Interviewer: The starting design is a nanobody against an Smr domain-containing protein from Bacillota.

Target: MTEYRHGSVVELDIHGETRESAMHLLTHWLSHTPADVQEVRVIHGCHGGTVLRDMVRRQLKHPRIASKLITLNPGETRLILKKG

Starting binder: EVQLVESGGGLVQPGGSLTLSCAASGFTVSDHATAWYRQAPGKKRELVAGINNDGITNYMDSVKGRFTISRDNAKNSVYLQMNSLRAEDTAVYYCATTLRIDLDGRVLPGTAELWGQGTLVTVSS

In silico complex, binder last:
């Protein structure tokens, strides 16, 4: 999983991970999220299947997530984080 | 290439019914959350009904029991069945996508990134 940060937005690239590995990595990262991160852009891809996308959009839950923004970019999902 | 097109608006008497359609092109509608909004002249746009990518629906209180949102994946379209229409339902109705959903799958009030052009519904005797 590759991480890039632009201000209060963090980009997490999970393409190429298995569904199980990606869920573990995302959950662990969210549990240790820097306090000033407001949004996470999850790059899951859409080539070769939708397993990661469906996991992020439909299955991923965590107390730090306030909501999900489902964009028209099929390779990404944005997670809006709770304060603190 | 990516667009939403609403249809089905018109003039209807109080107590009447209309079905609005929202045809999506350039993307698969079932991969996204879709919502109907409405805006009366001089009023803020408000969320009427939402349907998420899993088919979970939610409604504003004033339309619960009267309006039903649904999706037809084969036609790549979303519908709003409006029954028992009232004068207060008069508005331009927009479908929208690129929406926030909560962890229970409900479409959240707020703005969207992609909107249709709107279809006018007038409820008048």
């Amino acid at each position: 999983m590759t991480e890039y940060r632009h201000g209060s937005v963090v980009e997490l690239d999970i393409h190429g991970e298995t569904r199980e590995s990606a869920m573990h990595l995302l959950t662990h990262w969210l549990s240790h999220t820097p306090a000033d991160v407001q949004e996470v852009r999850v790059i899951h891809g859409c080539h070769g299947g939708t397993v990661l996308r469906d996991m992020v959009r439909r299955q991923l839950k965590h107390p730090r997530i306030a909501s999900k923004l489902i964009t028209l970019n099929p390779g990404e999902t944005r997670l809006i984080l709770k304060k603190g | 290439e990516v667009q939403l097109v609403e249809s089905g608006g018109g003039l209807v008497q109080p107590g009447g019914s209309l079905t609005l359609s929202c045809a999506a092109s350039g993307f698969t509608v079932s991969d996204h959350a879709t919502a109907w909004y409405r805006q009366a002249p001089g009023k803020k746009r408000e969320l009427v009904a939402g349907i998420n990518n899993d088919g979970i629906t939610n409604y504003m209180d004033s339309v619960k029991g009267r309006f039903t949102i649904s999706r037809d994946n084969a036609k790549n379209s979303v519908y709003l069945q409006m029954n028992s229409l009232r004068a207060e339902d008069t508005a331009v109705y927009y479908c929208a996508t690129t929406l926030r959903i909560d962890l229970d799958g409900r479409v959240l009030p707020g703005t969207a990134e992609l909107w249709g052009q709107g279809t006018l519904v007038t409820v008048s005797s």

How does it sit?

Designer: Mostly through CDR3, which lies along a target strand. Numbering each chain sequentially, binder I101 pairs backbones with target K68, while binder T98, R100 and L103 rest against target T71, L69 and I65, respectively. Binder F27, H32 and L114 gather around target L72, and binder D31 and D54 form salt bridges with target R53 and R58. All structures and outcomes here are computed predictions, with no experiment behind them.

Interviewer: What does D31K do in CDR1?

Designer: Predicted affinity falls. The aspartate pairs with target R53, and a lysine would put positive charge beside that arginine. Repulsion is plausible, although the variant has no reliable pose to show it. The starting design remains the incumbent.

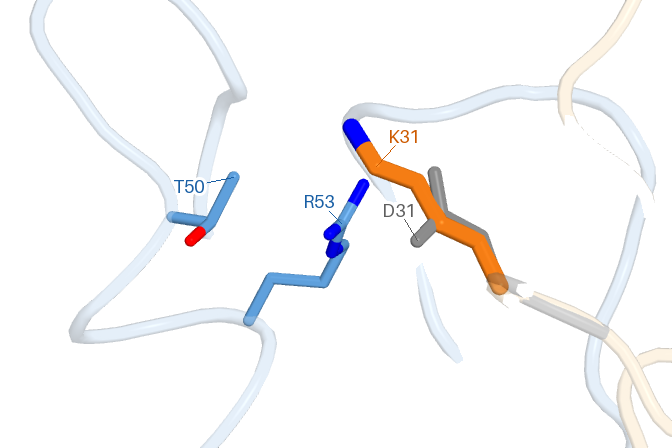
D31K overlaid on the earlier design's pose, with the old side chain gray, the new one orange, and target T50 and R53 blue. The close-ups each come from a single predicted structure, whose polar contacts are dashed; the text follows the consensus of the predictions, so the two can differ.

Interviewer: And R100Y, in CDR3?

Designer: It is predicted to be tolerated, with no clear gain, so the incumbent stays. Arginine hydrogen-bonds to target S67 and lies against S67 and L69. Tyrosine gives up S67 but keeps L69 and reaches target I80, so the new packing may offset the lost bond.

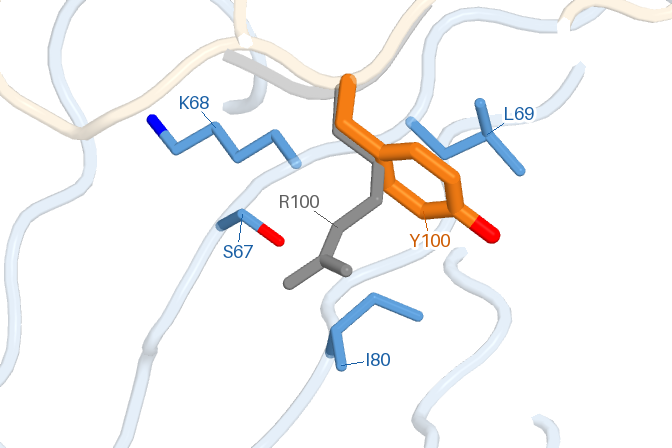
R100Y with target S67, K68, L69 and I80.

Interviewer: What about its neighbor, with L99F?

Designer: That variant is a poorer predicted binder. The leucine only grazes target K68, L69 and I70, and the phenylalanine variant cannot be placed with confidence. A rigid ring may fit badly here, but the contacts do not settle it.

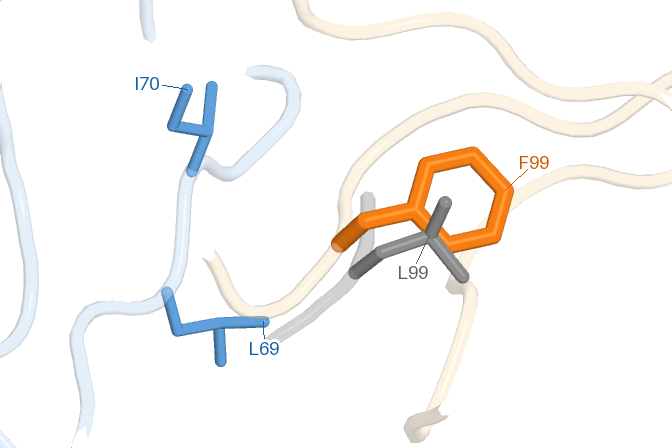
L99F with target L69 and I70.

Interviewer: How does N53D in CDR2 fare?

Designer: Predicted affinity rises sharply, and this variant becomes the incumbent. Asparagine only brushes target R58 and I70, whereas aspartate forms salt bridges with target R57 and R58. It adds negative charge with almost no change in shape, and the attraction apparently outweighs having the target's own D54 nearby. Elsewhere, binder D31 gains contact with target P74, binder I101 settles against target K68, and binder D104 forms a salt bridge with target K61.

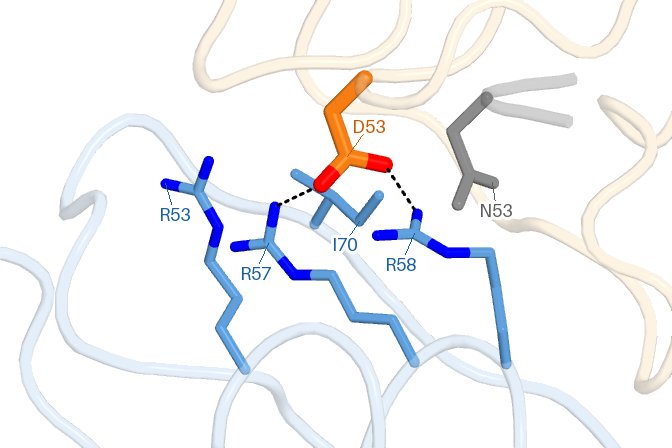
N53D with target R53, R57, R58 and I70.

Interviewer: With that carried forward, what happens with H32Y in CDR1?

Designer: The calculation disfavors it. Histidine hydrogen-bonds to the backbone of target T71 and leans on L72. Tyrosine touches target I70, T71 and L72, and bonds to the L72 backbone instead. However, binder F27 loses target L72 and binder D31 loses target P74, suggesting that the larger ring fits at its neighbors' expense.

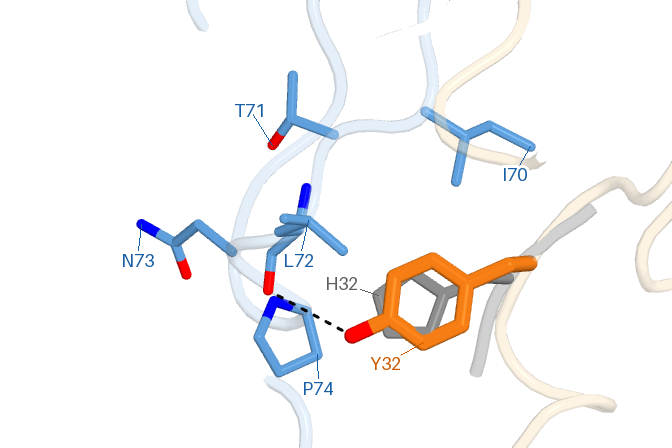
H32Y with the target stretch from I70 to P74.

Interviewer: Back in CDR3, what does L99D do?

Designer: It is predicted to be severely damaging. In the incumbent, binder L99 makes a backbone hydrogen bond with the backbone of target I70. No dependable pose emerges with aspartate. One possibility is that a charge beside this hydrophobic stretch unsettles the pairing.

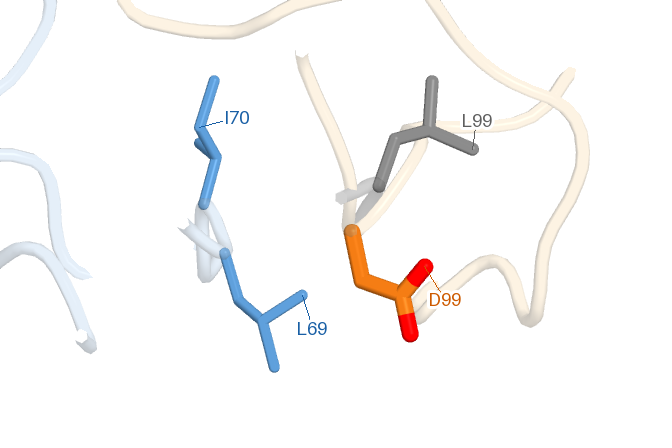
L99D with target L69 and I70.

Interviewer: And D53E in CDR2?

Designer: Predicted affinity falls steeply. Glutamate keeps the charge but loses the salt bridges, only skimming target R57, R58 and I70. Binder H32 and L99 also lose their hydrogen bonds to the target backbone, and binder D31 leaves target P74. The extra methylene probably puts the carboxylate out of position.

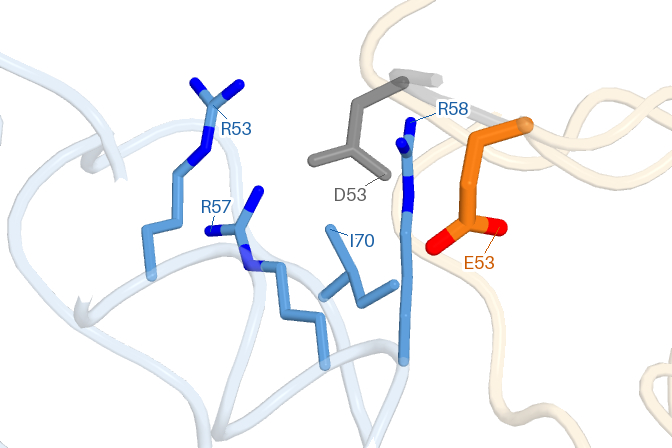
D53E with target R53, R57, R58 and I70.

Interviewer: What comes of L108R, farther along CDR3?

Designer: The result is a poorer predicted binder. Leucine hardly reaches target S67, while arginine lies against it. The contacts do not explain the decline, but they show that touching more of the target need not help.

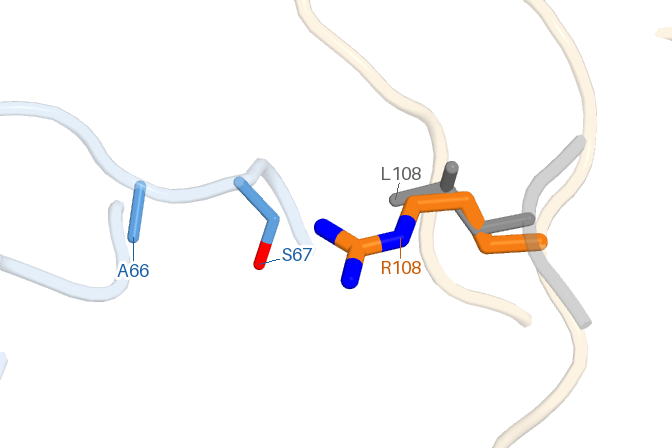
L108R with target A66 and S67.

Interviewer: How does R100V compare with the incumbent?

Designer: It is disfavored by the calculation. Valine still meets target L69 but loses arginine's hydrogen bond to target S67. Tyrosine also lacks that bond and is tolerated in the starting design, so the difference may be reach: tyrosine compensates at target I80, and the short valine does not.

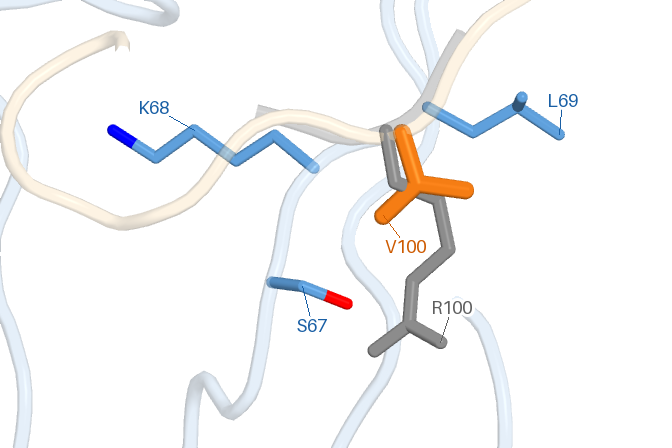
R100V with target S67, K68 and L69.

Interviewer: And I101V, next door?

Designer: Predicted affinity is essentially unchanged, and isoleucine stays. Both residues pair backbones with target K68 and nestle against K68 and I70. The variant also brings binder L114 onto target L72. Either branched hydrophobic side chain seems able to support the strand pairing.

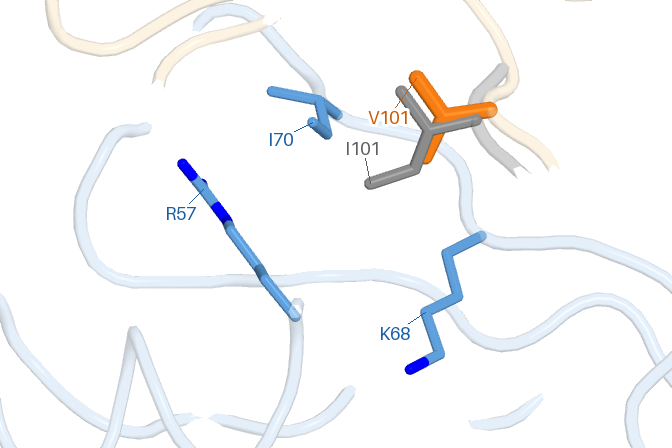
I101V with target R57, K68 and I70.

Interviewer: What does the calculation make of L99E?

Designer: It strongly disfavors the mutation. The backbone bond to target I70 disappears, leaving glutamate in only glancing contact with the strand, and binder D104 loses its salt bridge to target K61. Since phenylalanine also does poorly, charge is unlikely to be the whole story. Leucine's shape and hydrophobicity may together hold CDR3 in position.

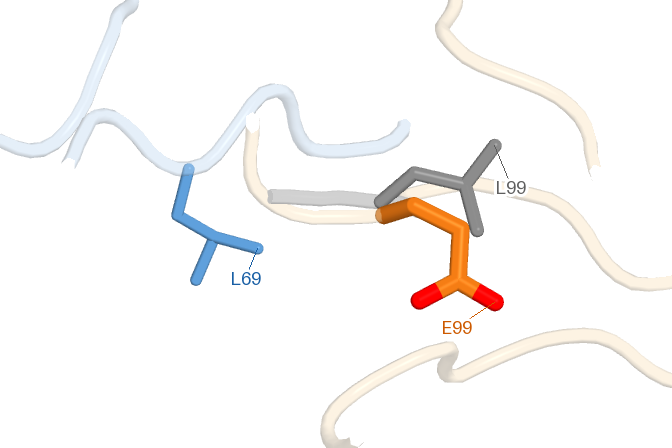
L99E with target L69.

Interviewer: What about T98F, also in CDR3?

Designer: This is a better predicted binder and becomes the incumbent, keeping N53D. Threonine contacts target T71, while phenylalanine spans T71 and L72. Binder V2, in the framework, now touches target L72 too, and binder H32 reaches target I70. The ring plausibly fills out a hydrophobic cluster around that target leucine.

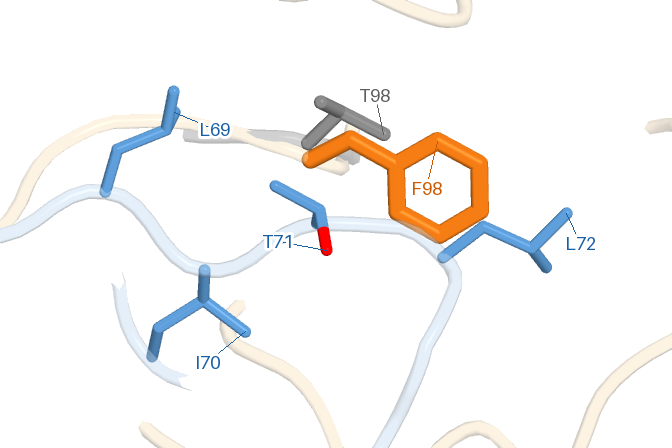
T98F with target L69, I70, T71 and L72.

Interviewer: From there, how does L103Q in the same loop do?

Designer: It is predicted to be advantageous and joins the incumbent. Leucine simply rests on target I65. Glutamine keeps that contact, adds target K61 and K68, and hydrogen-bonds to the backbone of target H62 and I65. Its amide can satisfy backbone groups in this target loop as leucine's side chain cannot, which probably accounts for the gain.

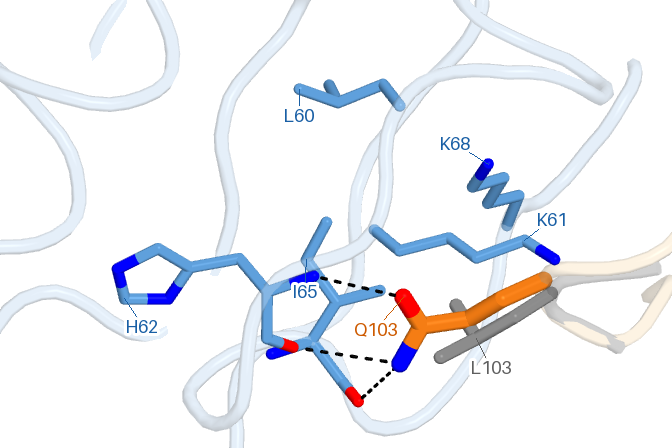
L103Q with target L60, K61, H62, I65 and K68.

Interviewer: What does D53E do in this background?

Designer: Again, predicted affinity falls a long way. Binder D53 now forms salt bridges with target R53, R57 and R58, and glutamate retains none of them. Binder F27, D31 and R100 also lose their respective contacts with target L72, P74 and I80. The same outcome in both backgrounds suggests a firm preference for the shorter acid.

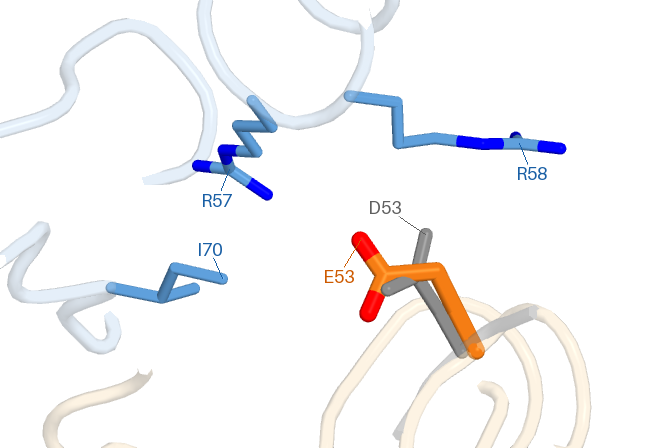
D53E with target R57, R58 and I70, the old binder overlaid on the new pose.

Interviewer: And G105I, in CDR3?

Designer: That gives a much poorer predicted binder. Glycine sits just within reach of target R57 and R58, and the variant's pose is uncertain. Isoleucine might crowd those arginines, or prevent a backbone turn that glycine makes easily.

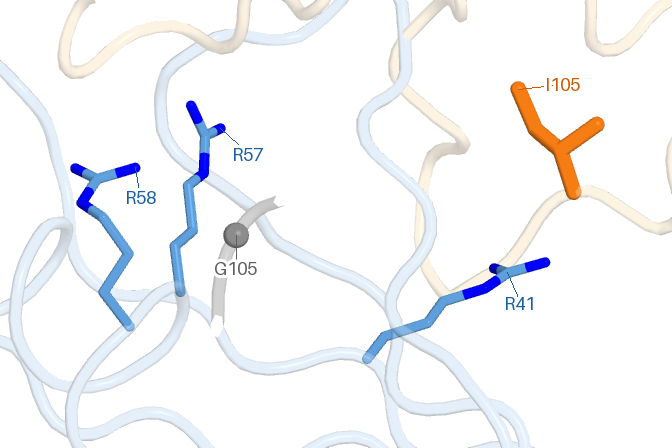
G105I overlaid on the earlier design's pose, with target R41, R57 and R58.

Interviewer: How about A33V in CDR1?

Designer: The calculation neither favors nor disfavors it, so alanine stays. Valine turns a faint touch on target I70 into fuller contact, and binder Q103 gains a backbone hydrogen bond with target K68. But binder H32 loses its contact with target I70, so the changes may cancel.

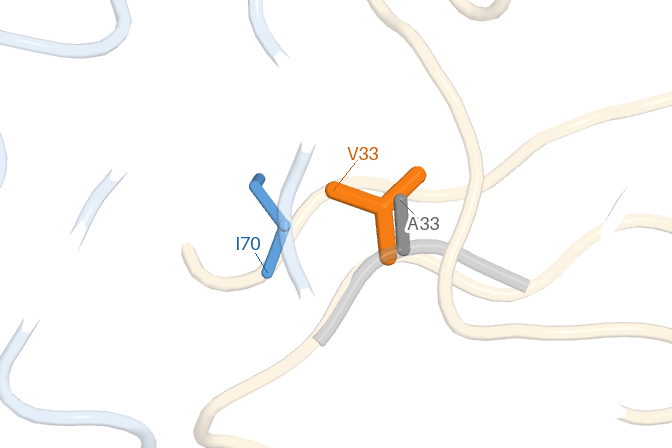
A33V with target I70.

Interviewer: Which design ranks highest overall?

Designer: The incumbent carrying N53D, T98F and L103Q. It is a far better predicted binder than the start, with a confidently modelled interface.

Its sequence: EVQLVESGGGLVQPGGSLTLSCAASGFTVSDHATAWYRQAPGKKRELVAGINDDGITNYMDSVKGRFTISRDNAKNSVYLQMNSLRAEDTAVYYCATFLRIDQDGRVLPGTAELWGQGTLVTVSS

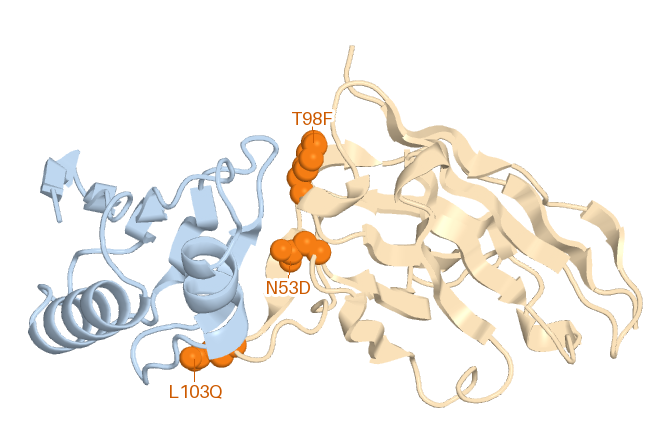
The whole final complex, with the target pale blue, the binder pale orange, and the side chains changed by N53D, T98F and L103Q as orange spheres.

Interviewer: So what does this target want from a binder?

Designer: The predictions favor a CDR3 that pairs with the target strand, through the backbones of binder L99 and I101 against target I70 and K68. They prefer leucine at binder position 99, accept isoleucine or valine at 101, and lean toward a side chain with reach at 100, such as arginine or tyrosine.

Around that pairing, they favor acids facing the target's positive charges, notably aspartate at binder position 53 among target R53, R57 and R58, with further salt bridges from binder D31, D54 and D104. At target L72 they favor nonpolar packing, with phenylalanine at binder position 98 joining V2, F27 and H32. At binder position 103 they favor glutamine, whose amide can bond to the target loop's backbone.

In the binder, the predictions argue against reversing the charge at 31, lengthening the acid at 53, putting an acid or phenylalanine at 99, and shortening 100 to valine. They also disfavor tyrosine at 32, arginine at 108 and a bulky isoleucine in place of G105.